Learning to fit a nanobody to an SGNH esterase

The target is an SGNH hydrolase-type esterase domain-containing protein from Lactobacillaceae.

Target sequence: MDFTNKTVVTLGDSVTRGFDGTVNLRYNYPQYLAKYYNCRVSNNGINGATIYETLEKEIEKIKDKKYDIIVLMIGTNDYGHLDVPLVRVISKLTRLVRKLISEHHEAKIYAVLPLTRFDEDKNAANMIRYSDYTFNQLLDGLTEVYSAFQIPFIDWREYHSEFITDFNYKDMYQDQHVHPNAYTYRKLAFYIGDFIKNN

Starting nanobody, numbered sequentially along the chain: QLQLVESGGGLVQAGGSMRLSCAASGSIALYIFGWHRQAPGKQRELVAAIALSNTYYDDSVKGRFTISRDNTKNTVYLQMNSLKVEDTAVYYCARSDDFFEDEVDYWGQGTQVTVSS

Nothing here is measured in a lab: every structure and every outcome is a computed prediction.

Q: The nanobody's Leu52, in CDR2, rests against the target's Glu144 and Val145, and its Asp97, in CDR3, against the target's Arg95. What does L52V/D97E do?

A: The mutant comes out far behind in the prediction, so the starting design remains the parent, the best so far on which each mutant is built. The mutant cannot be placed reliably on the target, leaving no contacts to interpret. Either replacement, or both, could be responsible.

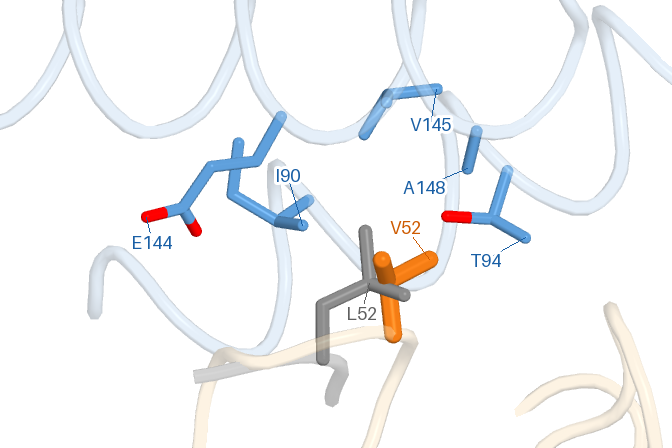
L52V is shown with the old side chain in gray, the new one in orange, and target Ile90, Thr94, Glu144, Val145 and Ala148 in blue. These views use one predicted model apiece and draw its polar contacts as dashes; some don't hold up in repeat predictions, and the text doesn't count them.

Q: In CDR2, Ala51 touches the target's Ser91, and Asn54 lies against target Leu86 and Val87. How does A51I/N54V fare?

A: Predicted affinity increases greatly, and this mutant becomes the parent. Ile51 reaches target Ile90 and Thr94 as well as Ser91, while Val54 keeps the old contacts and adds Ile90. Nonpolar side chains probably cover this largely hydrophobic stretch of helix better, though this mutant alone cannot divide the credit.

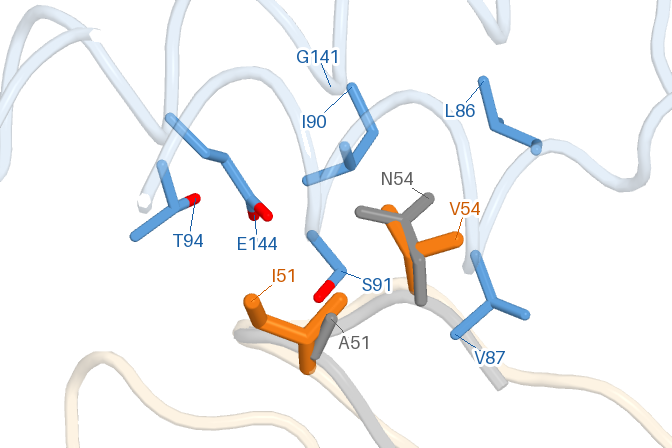
A51I/N54V is shown near target Leu86, Val87, Ile90, Ser91 and Thr94.

Q: Ile32, in CDR1, sits against the target's Val87 and Ser91. What happens with I32D?

A: The calculation strongly disfavors it, and the parent stays. Asp32 forms a hydrogen bond to Ser91 but leaves Val87. Elsewhere, binder Leu30 gains target Ala148, binder Asp97 gains a salt bridge to target Arg98, and binder Tyr56 loses target Pro85. The likely problem is that stripping water from a charged group costs more than the new hydrogen bond repays.

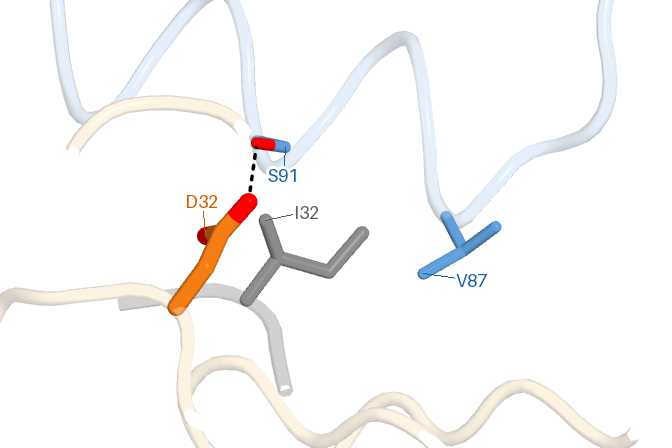
I32D is shown beside target Val87 and Ser91.

Q: The parent's Leu52 still touches target Glu144 and Val145. What follows from the aromatic replacement L52F?

A: It comes out ahead in the prediction and is carried forward. Phe52 keeps both contacts and adds target Ile90, Thr94 and Ala148. The larger ring appears to span the space between two helical segments, where leucine reaches only one side.

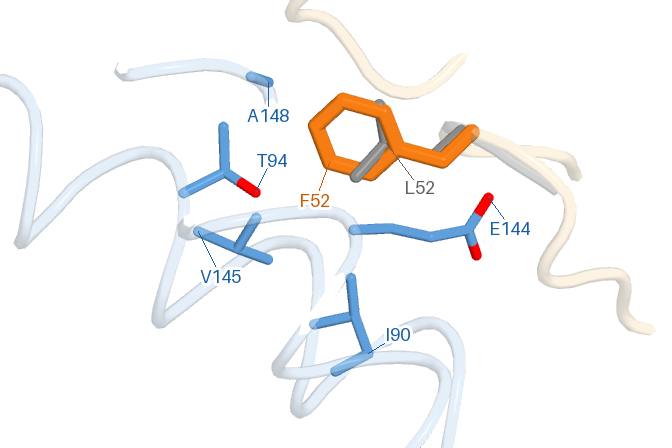
L52F is shown among target Ile90, Thr94, Glu144, Val145 and Ala148.

Q: Glu103, in CDR3, has no lasting contact with the target. What is the effect of E103D?

A: The prediction is essentially unchanged, and the parent is kept. Asp103 also finds no partner, and binder Tyr31 loses its contact with target Arg98 at no evident cost. Shortening a side chain outside the interface while keeping its charge probably changes little that the target feels.

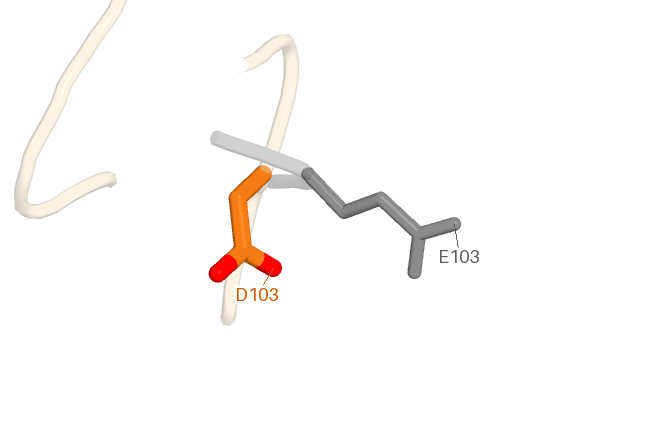
E103D is shown with no target residue near enough to draw.

Q: The binder's Phe52 touches target Ile90, Thr94, Glu144, Val145 and Ala148. How does F52V compare?

A: Predicted affinity decreases sharply, so Phe52 stays. Val52 reaches only Glu144. Binder Ile32 also loses target Val87, and binder Asp98 loses its bonds to target Tyr52 and Arg88. New contacts from binder Leu30 and Asp97 to target Ala148 and Arg98, respectively, do not compensate. Valine is hydrophobic too, but it seems too short to fill the space.

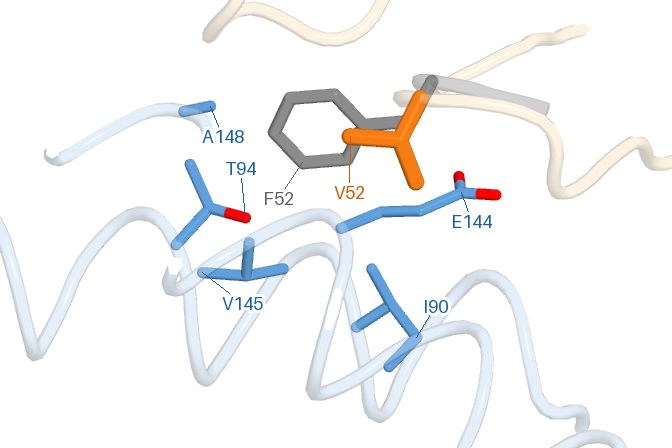
F52V is shown with target Ile90, Thr94, Glu144, Val145 and Ala148.

Q: The binder's Ile32 lies against target Val87 and Ser91. What does its isomer do in I32L?

A: This replacement is expected to help, and it joins the parent. Leu32 touches only Ser91, so the contacts do not explain the gain. Perhaps its different branching fits more comfortably while keeping the position nonpolar.

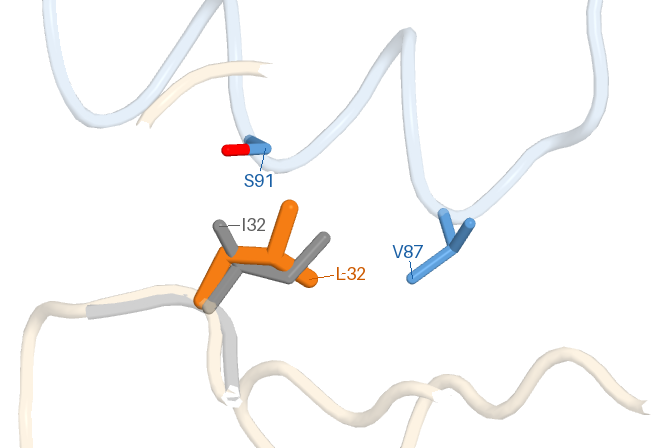
I32L is shown next to target Val87 and Ser91.

Q: Asp102, in CDR3, makes no consistent contact with the target. What comes of lengthening it with D102E?

A: Mutant and parent are about level in the calculation, and Asp102 is retained. Glu102 does not settle against the target either, which probably explains why the extra reach makes no difference.

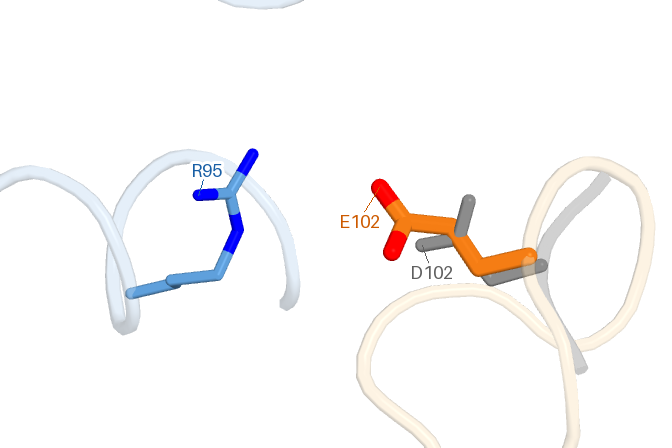
D102E is shown with target Arg95.

Q: Val54, in CDR2, nestles against target Leu86, Val87 and Ile90. What is the result of V54Y?

A: The mutant is disfavored by the calculation and set aside. Tyr54 keeps those contacts, touches target Gly141, and forms hydrogen bonds to the Gly141 backbone and to target Glu144. Binder Asp97 also gains a salt bridge to target Arg98. However, binder Ser53 loses its hydrogen bonds to Glu144, and binder Ile51 loses Ile90. The bulky ring seems to win its contacts at its neighbors' expense.

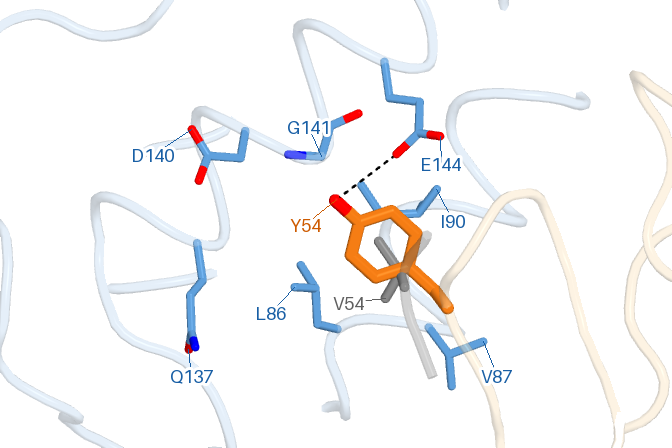
V54Y is shown near target Leu86, Val87, Ile90, Gly141 and Glu144.

Q: Ser96, in CDR3, has no stable partner on the target. How does S96Y turn out?

A: Predicted affinity hardly moves, and the parent stands. Tyr96 makes no lasting contact, though other residues shift. Binder Leu32 and Ile51 gain target Val87, and the backbone of binder Asp98 bonds to target Arg95. Meanwhile binder Ile51, Val54 and Asp97 lose their links to target Thr94, Ile90 and Ser91, respectively. These gains and losses may roughly cancel.

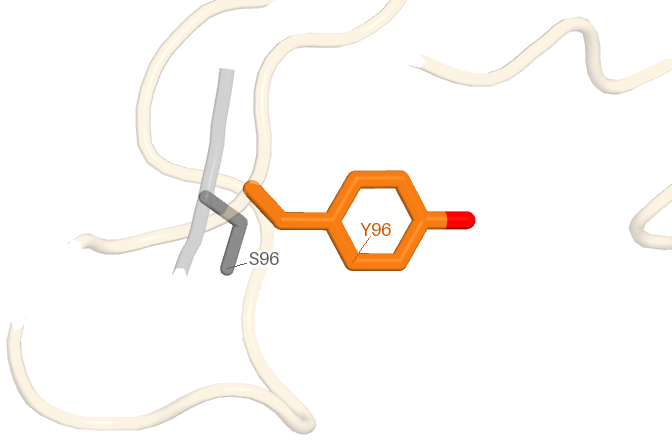
S96Y is shown with no target residue within drawing distance.

Q: Phe100, in CDR3, leans on the target's Arg88. What happens when F100G removes its side chain?

A: The calculation favors the mutant, which becomes the parent. Gly100 has no steady contact, but binder Phe99 now lies against target Val87 and Arg88, and binder Asp98 against target Tyr52. Binder Val54 loses target Ile90. A plausible reading is that glycine gives the loop the room or flexibility to seat its neighbors better.

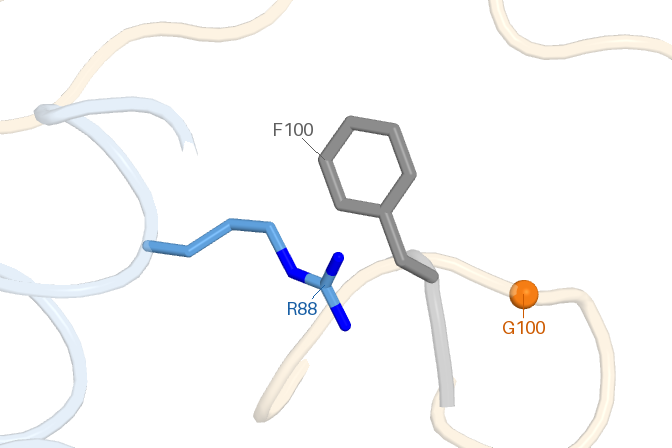
F100G is shown beside target Arg88.

Q: The binder's Phe52 spans from target Ile90 and Thr94 to Glu144, Val145 and Ala148, while its Phe99 touches target Val87 and Arg88. What does F52L/F99Y do?

A: The pair is expected to hurt, and both phenylalanines stay. Leu52 keeps only Glu144 and Val145, and Tyr99 only Arg88, although binder Val54 regains Ile90. Lost packing at position 52 fits the earlier comparison of leucine with phenylalanine, but the share due to Tyr99 cannot be separated.

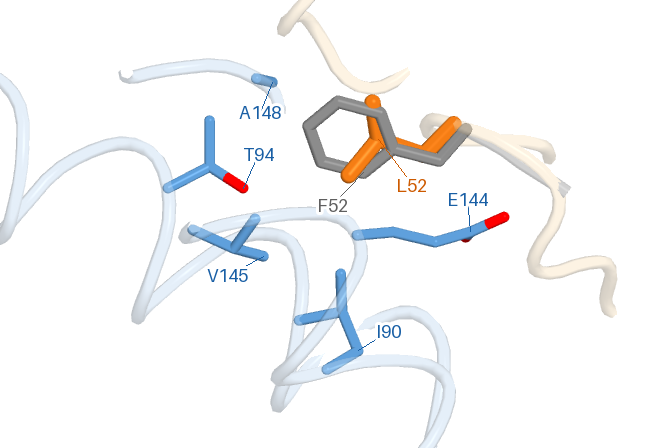
F52L is shown among target Ile90, Thr94, Glu144, Val145 and Ala148.

Q: In CDR3, Asp97 touches target Arg95 and bonds through its backbone to target Ser91. Its neighbor Asp98 rests on and hydrogen-bonds to target Tyr52, and forms a salt bridge with target Arg88. How does D97G/D98G fare?

A: It falls behind in the prediction and is dropped. Gly97 only grazes Arg95, and Gly98 holds on to nothing. Lost polar contacts and a looser loop are both plausible causes, and neither replacement can be singled out.

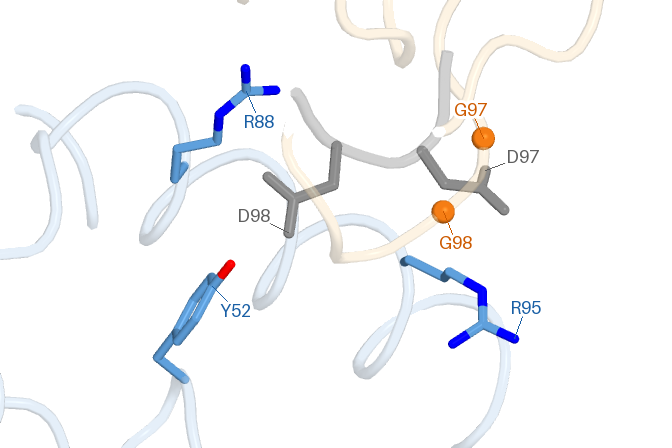
D97G/D98G is shown with target Tyr52, Arg88 and Arg95.

Q: Ile51, in CDR2, presses against target Ile90, Ser91 and Thr94. What if I51A restores the starting residue?

A: Predicted affinity decreases greatly, and Ile51 is kept. Ala51 merely brushes target Val87 and Ile90, probably leaving a gap against the helix. This mutant isolates position 51 and suggests that isoleucine contributes to the earlier gain from A51I/N54V.

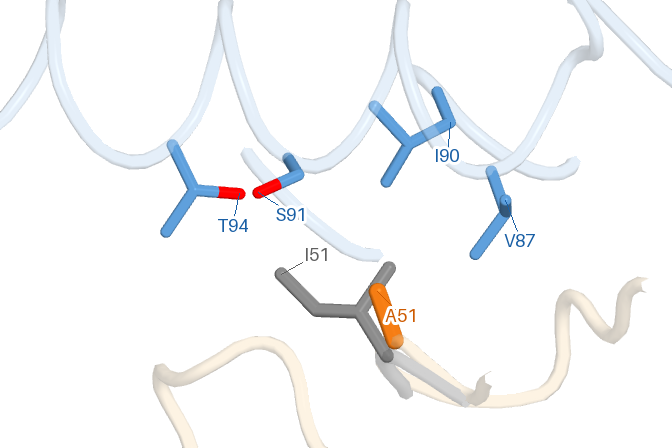
I51A is shown near target Val87, Ile90, Ser91 and Thr94.

Q: Glu101, in CDR3, forms a salt bridge with target Arg88 in the starting design but has no regular partner in the parent. What does E101D change?

A: The calculation finds little difference, so the parent is unchanged. Asp101 has no regular partner either, which suggests that the length of this side chain now matters little.

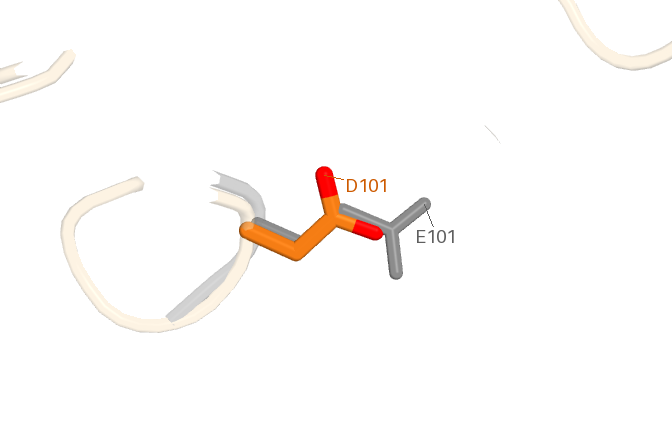
E101D is shown with no target residue close enough to include.

The best design overall carries I32L/A51I/L52F/N54V/F100G. It comes out far ahead of the start in the prediction, and its interface is modelled with confidence.

Final sequence: QLQLVESGGGLVQAGGSMRLSCAASGSIALYLFGWHRQAPGKQRELVAAIIFSVTYYDDSVKGRFTISRDNTKNTVYLQMNSLKVEDTAVYYCARSDDFGEDEVDYWGQGTQVTVSS

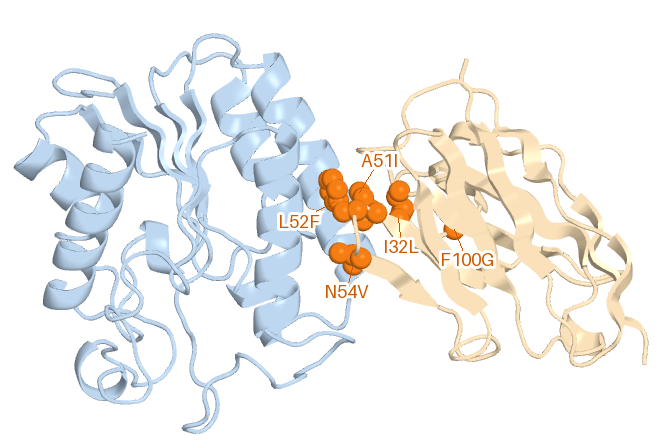
The whole final complex is shown with the target in pale blue, the binder in pale orange, and the side chains that differ from the start as orange spheres.

Against this target, the predictions favor well-fitted hydrophobic bulk in the binder's CDR2: isoleucine at 51 against target Ile90, Ser91 and Thr94, and phenylalanine at 52 reaching across to target Glu144, Val145 and Ala148. At binder position 54 they prefer compact valine to tyrosine, probably because it leaves the neighboring Ser53 bonded to Glu144. At position 32 in CDR1 they favor a nonpolar side chain, with leucine ahead of isoleucine. Binder Leu30 and Tyr56 also contact the target, but no mutant tests them.

In CDR3, the predictions favor keeping Asp97 and Asp98 as a pair, facing target Tyr52, Arg88, Ser91 and Arg95, along with a glycine at 100 that appears to let Phe99 settle onto target Val87 and Arg88. The replacements tried at binder positions 96, 101, 102 and 103 make little computed difference. The changes the predictions advise against are smaller side chains at 51 or 52, aspartate at 32, tyrosine at 54, and stripping the side chains from both 97 and 98.